# Mutating a minibinder against a dioxygenase ferredoxin

The target is the ferredoxin component of the naphthalene 1,2-dioxygenase/salicylate 5-hydroxylase systems, from Planctomycetota.

Target sequence: MPNTDWLPAAELADVPPGTAAEAVVGDAIVALVNVNGDIHALDGMCAHQGGPLGRGKLEGCTLTCPWHGWQYDAMTGQQLLSQHIRQRRYPVRIEGGTILVRLSDG

Starting minibinder sequence: SRRREIRLALLRAKKYIKRMGADEESLKEYIRHIFKELGVDEEENSDLFYEVFYYLYYYSGDDEEEFDAFVEYVFSKLSQ

Here is the predicted structure of the unmutated complex.
Amino acid sequence: MPNTDWLPAAELADVPPGTAAEAVVGDAIVALVNVNGDIHALDGMCAHQGGPLGRGKLEGCTLTCPWHGWQYDAMTGQQLLSQHIRQRRYPVRIEGGTILVRLSDG
Amino acid sequence: SRRREIRLALLRAKKYIKRMGADEESLKEYIRHIFKELGVDEEENSDLFYEVFYYLYYYSGDDEEEFDAFVEYVFSKLSQ
Repeated sequence: MPNTDWLPAAELADVPPGTAAEAVVGDAIVALVNVNGDIHALDGMCAHQGGPLGRGKLEGCTLTCPWHGWQYDAMTGQQLLSQHIRQRRYPVRIEGGTILVRLSDG
Repeated sequence: SRRREIRLALLRAKKYIKRMGADEESLKEYIRHIFKELGVDEEENSDLFYEVFYYLYYYSGDDEEEFDAFVEYVFSKLSQ
């Protein structure tokens, strides 16, 4: 289990509470969301048609994709209208003001 | 920056093709979304639209230098 595969995604200061950001982490596009100070990381390609979920609007726990308005629980990745659609989540760690993300499932 | 936005959008398109397959019409629709995202009018930039389409559909591979060169090309065309 390669816990040493934590990769830098963004600076914490660049993802203030109530916002989302798009990041490239290794070979993945990741949506970083700051829900009341808690950073979560999701697959950044919306399940609908691959839109940029990390450029979406965060309102409370609801993240809205900017292309077609699909909405997700920002903490779990769950699509709000379908039980069958969930964005992949990635583990997050904060070290020295840097948001780190682990892409491998180990 | 505008260059970073272009790079991210094109990278997303490459991953979209890999994830969803190389459907010509679906890729064109994806590029239309990218142009809207970047504030680029498709009709005023129709030549660039098709250059992006052909790059992604026919020429895109794992060559990072070729990809970065294409990103710079798109950036230069949009910077006038």

Every structure here, and every gain, loss or tie, is computed rather than measured.

## Helices 3 and 2

Trial 1. The binder's Y59, in helix 3, has no lasting contact with the target. How does Y59E bind compared with the reference, the best design so far and for now the starting sequence?

Result: It is predicted to bind much as the reference does, and is not kept. E59 also stays clear of the target, which probably explains why its charge matters little.

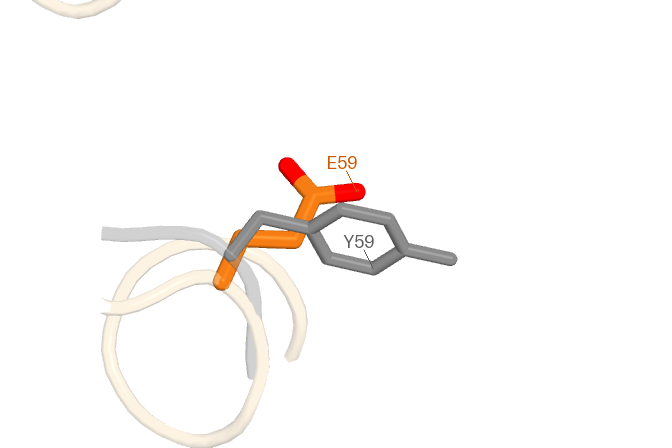
Y59E, with the old side chain gray and the new one orange; target residues, blue in close-ups, are too distant to appear here. Each close-up shows one of several predicted models, with close polar atoms joined by dashes; the text follows the consensus of the predictions, so the two can differ.

Trial 2. In binder helix 2, I34 grazes the target's W67, while E37 rests against target R55 in a salt bridge and lies near the like-charged target E22. Does I34W with E37L give the target a stronger partner?

Result: No, a far weaker one is predicted, and the reference stands. The variant cannot be placed on the target with confidence. Added bulk or the lost salt bridge could be responsible, but this trial cannot separate them.

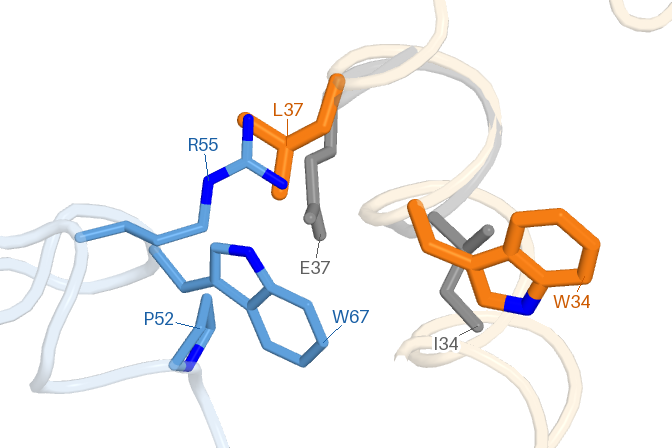
I34W and E37L with target residues P52, R55 and W67.

Trial 3. The binder's Y30 lies against target G50 and W67 and hydrogen-bonds to the G50 backbone. Is Y30F, paired with I34W at the edge of W67, expected to increase affinity?

Result: No; a decrease is expected, so both mutations are dropped. Again no reliable binding pose emerges. Phenylalanine lacks the hydroxyl for that hydrogen bond, and tryptophan may crowd the interface. I34W is a suspect in both pairs, though neither isolates it.

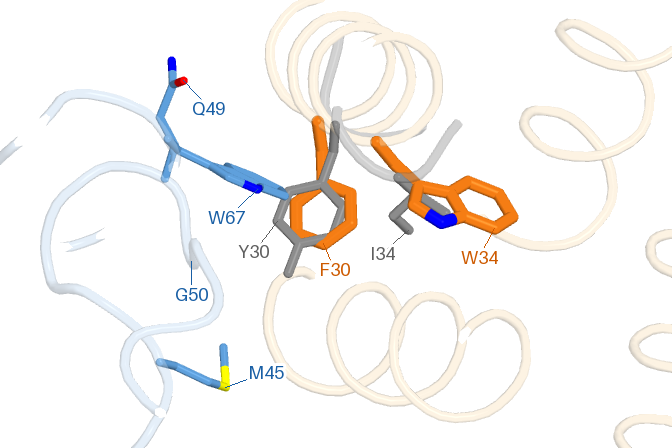
Y30F and I34W with target residues M45, Q49, G50 and W67.

## Helices 1 and 4

Trial 4. L8, in binder helix 1, makes a nonpolar contact with the target's V24. Is binding better after L8R, or not?

Result: Not better; predicted binding is about unchanged, and leucine stays. R8 still leans on V24, so in this design the hydrocarbon stem of arginine can apparently stand in for leucine.

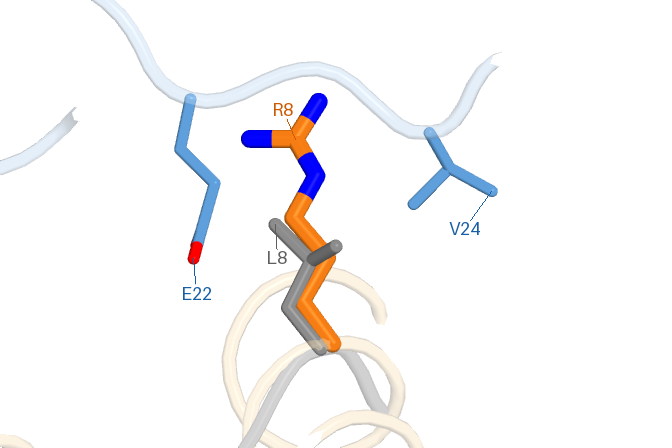
L8R with target residues E22 and V24.

Trial 5. At opposite ends of binder helix 1, R4 brushes target E22, while R19 forms a salt bridge with target D43 and lies against M45. Would R4Y with R19Q be considered an affinity-maturing change?

Result: No, computed affinity stays roughly flat, and the pair is set aside. Y4 only skims target V24, and Q19 gives up the salt bridge and scarcely reaches M45. Meanwhile the binder's M20 settles against target A47, Q49 and G50, which may offset the loss.

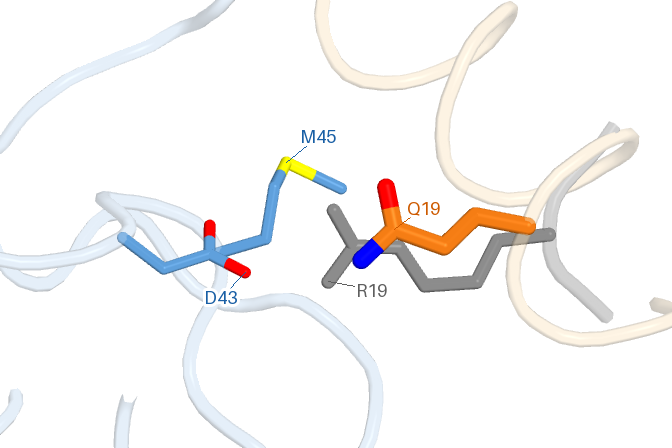
R19Q with target residues D43 and M45.

Trial 6. A69, in binder helix 4, makes no consistent contact with the target. How does the A69K variant bind compared with the reference?

Result: Its modelled binding is about the same, so alanine remains. The longer lysine finds no steady partner either, suggesting that this position lies outside the binding face.

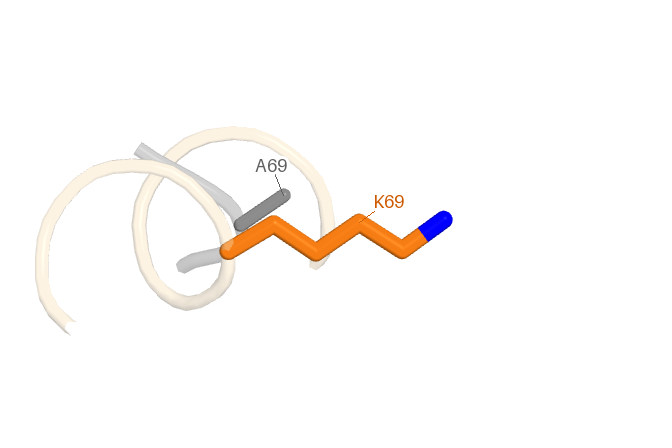
A69K, with no target residue near enough to draw.

Trial 7. The binder's L11 sits midway along helix 1, against target V24. Does L11P give the target a stronger partner?

Result: No, the prediction is a much weaker one, and L11 is retained. No dependable pose is found. Proline cannot donate a backbone hydrogen bond and tends to kink helices, so it may displace neighbouring interface residues as well as removing the leucine contact.

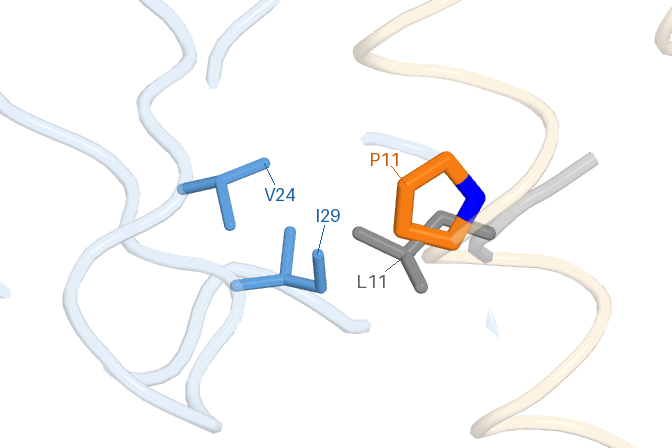
L11P with target residues V24 and I29.

Trial 8. The binder's R12 forms a salt bridge with target E22 and stretches across target I29 and P52. Is R12V expected to increase affinity?

Result: No; a large decrease is expected, and R12 stays. The variant's position on the target is uncertain. Short, uncharged and less suited to a helix, valine probably replaces neither the reach nor the charge of arginine.

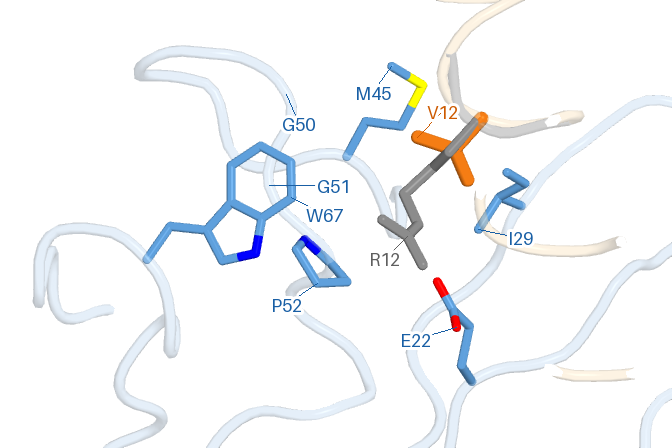
R12V laid onto the earlier design's pose, with target residues including E22, I29, M45 and P52.

## Helices 1 and 2 and the loop between them

Trial 9. The binder's L8 touches target V24, and its H33 lies against target W67 and H68. Is binding better after L8I with H33Q, or not?

Result: Better, yes, by prediction, and this variant becomes the reference. I8 touches target E22 as well as V24, while Q33 keeps only W67. Elsewhere, binder E5 gains a salt bridge with target R55, and binder Y16 loses contact with target Q49. A small shift in the binder's seating could explain the gain, but neither mutation can take the credit alone.

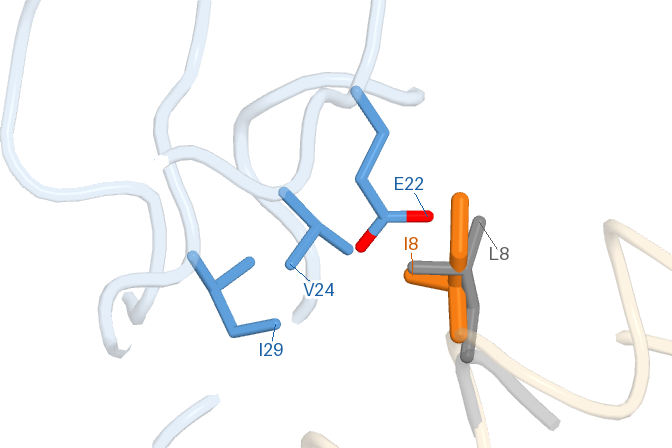
L8I with target residues E22, V24 and I29.

Trial 10. The binder's E37 still pairs with target R55, close to the negative charge of target E22. Would E37L by itself count as an affinity-maturing change?

Result: No, it erodes predicted affinity and is discarded. L37 still touches R55 but cannot form a salt bridge. The attraction to R55 seems to be worth more than relief from any repulsion by E22.

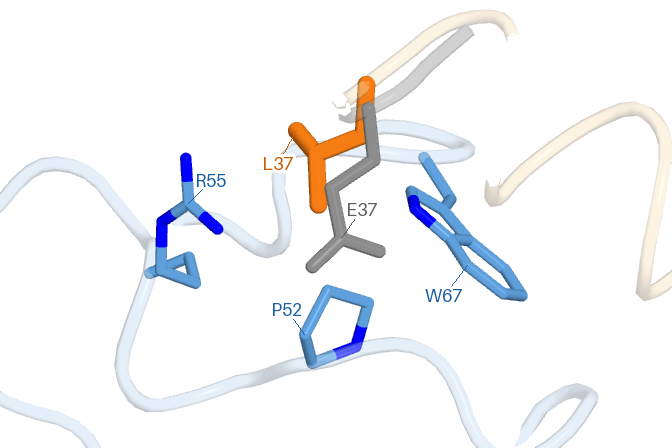
E37L with target residues P52, R55 and W67.

Trial 11. The binder's G21, in the loop after helix 1, has no stable target contact. How does the G21N variant bind compared with the reference?

Result: It is predicted to bind more tightly, so G21N joins L8I and H33Q in the reference. N21 has no stable target contact either, leaving the gain unexplained by contacts. Asparagine might steady the turn, since it tolerates some of glycine's unusual backbone angles with less flexibility.

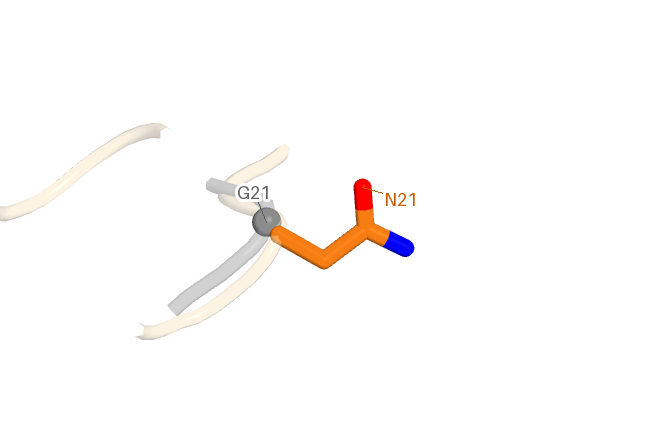
G21N, with no target residue close enough to show.

Trial 12. The binder's Q33 rests on target W67. Does Q33N, which shortens the side chain by one carbon, give the target a stronger partner?

Result: No, a roughly equivalent one is predicted, and Q33 stays. N33 still reaches W67, so either amide appears able to fill this spot.

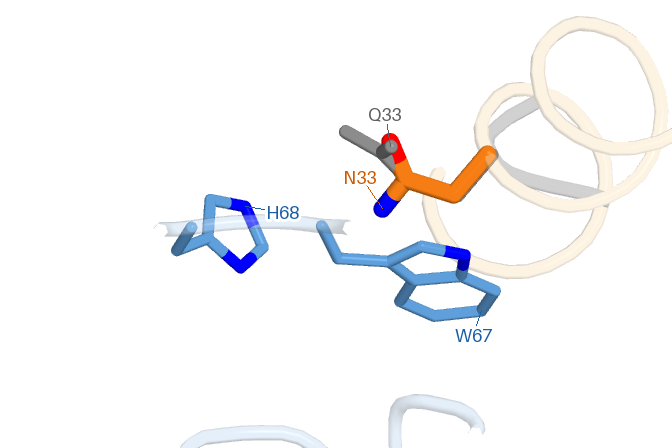
Q33N with target residues W67 and H68.

Trial 13. The binder's I8 sits against target E22 and V24. Is I8R expected to increase affinity?

Result: No; a large decrease is expected, and I8 is kept. R8 preserves those contacts and adds a salt bridge with E22, but brings its positive charge near target R55. Binder R4 loses a hydrogen bond to the E22 backbone, binder E37 is no longer near E22, and binder L11 picks up target I29.

Arginine here is neutral in trial 4, so its cost seems to depend on context. It may disturb the arrangement around E22 and R55 in the newer reference, or erase whatever isoleucine contributes.

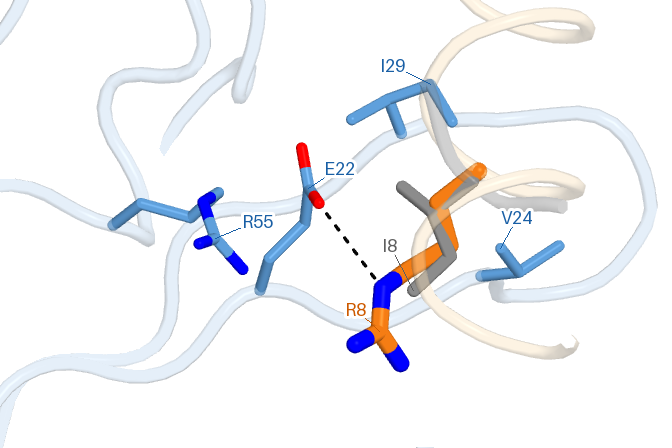
I8R with target residues E22, V24, I29 and R55.

## The target loops around G50 and W67

Trial 14. M20, at the end of binder helix 1, has no persistent target contact in the reference. Is binding better after M20W, or not?

Result: Yes, modelled binding is better, and M20W is carried into the reference. W20 lies against target A47, Q49 and G50, the patch that methionine reaches in trial 5. The broad, rigid ring probably covers this loop more consistently than a flexible chain does.

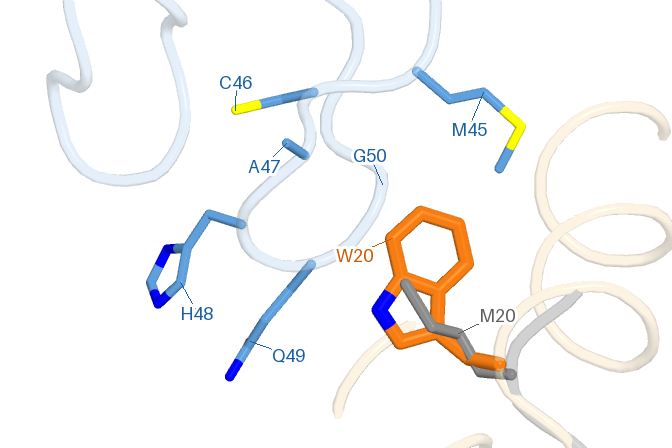
M20W with target residues M45 through G50.

Trial 15. In this reference, the binder's Q33 touches target W67 and also hydrogen-bonds to target H68. Would Q33N now be an affinity-maturing change?

Result: No, predicted affinity stays about level, and the reference is unchanged. N33 holds on to W67 but loses the bond to H68, which suggests that this bond adds little.

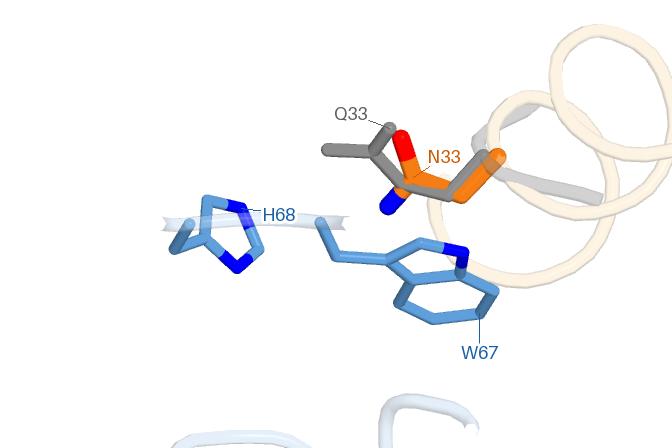
Q33N beside target residues W67 and H68.

Trial 16. The binder's R12 now touches target M45 and P52 while keeping its salt bridge with E22. Binder Y30 lies on target G50 and W67, hydrogen-bonded to the G50 backbone. How does a variant with R12M and Y30R bind compared with the reference?

Result: It is predicted to bind far more weakly, and neither mutation is kept. M12 touches target I29, M45 and P52 but makes no salt bridge. R30 hydrogen-bonds to the backbone of target Q49 and G50 and still meets W67, to which binder E37 gains a hydrogen bond. These additions apparently cannot repay the loss of the charge at 12, the ring at 30, or both.

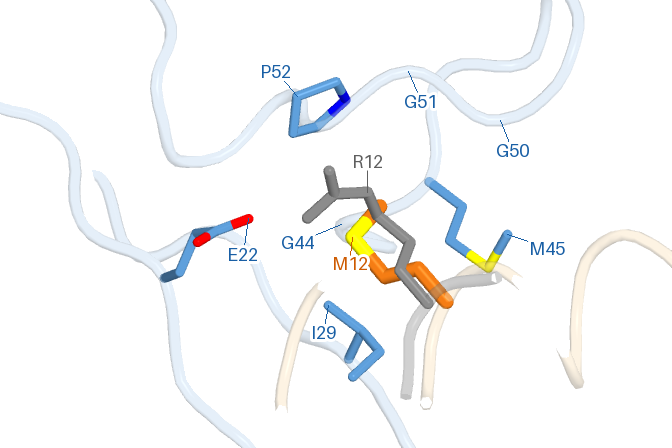
R12M with target residues including E22, I29, M45 and P52.

## The whole interface

The best design carries L8I, M20W, G21N and H33Q. It is predicted to bind far better than the start, with a confidently modelled interface.

Final sequence: SRRREIRIALLRAKKYIKRWNADEESLKEYIRQIFKELGVDEEENSDLFYEVFYYLYYYSGDDEEEFDAFVEYVFSKLSQ

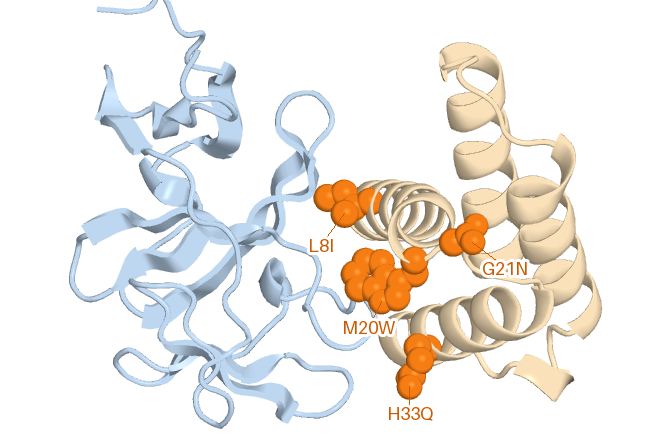
The final complex, with the target pale blue, the binder pale orange and the side chains that differ from the start as orange spheres.

What does this target want from a binder? Along binder helix 1, the predictions favor nonpolar side chains at 8 and 11 against target V24, arginine at 12 to pair with target E22, and a large aromatic at 20 over target A47, Q49 and G50. Asparagine is preferred to glycine at loop position 21.

On binder helix 2, they favor an acid at 37 for target R55, which binder E5 also engages. Tyrosine at 30 suits target G50 and W67, although it is only ever replaced alongside another mutation. Either glutamine or asparagine serves at 33.

The predictions argue against proline within helix 1, uncharged replacements at 12 or 37, arginine in place of I8 and, less certainly, tryptophan at 34.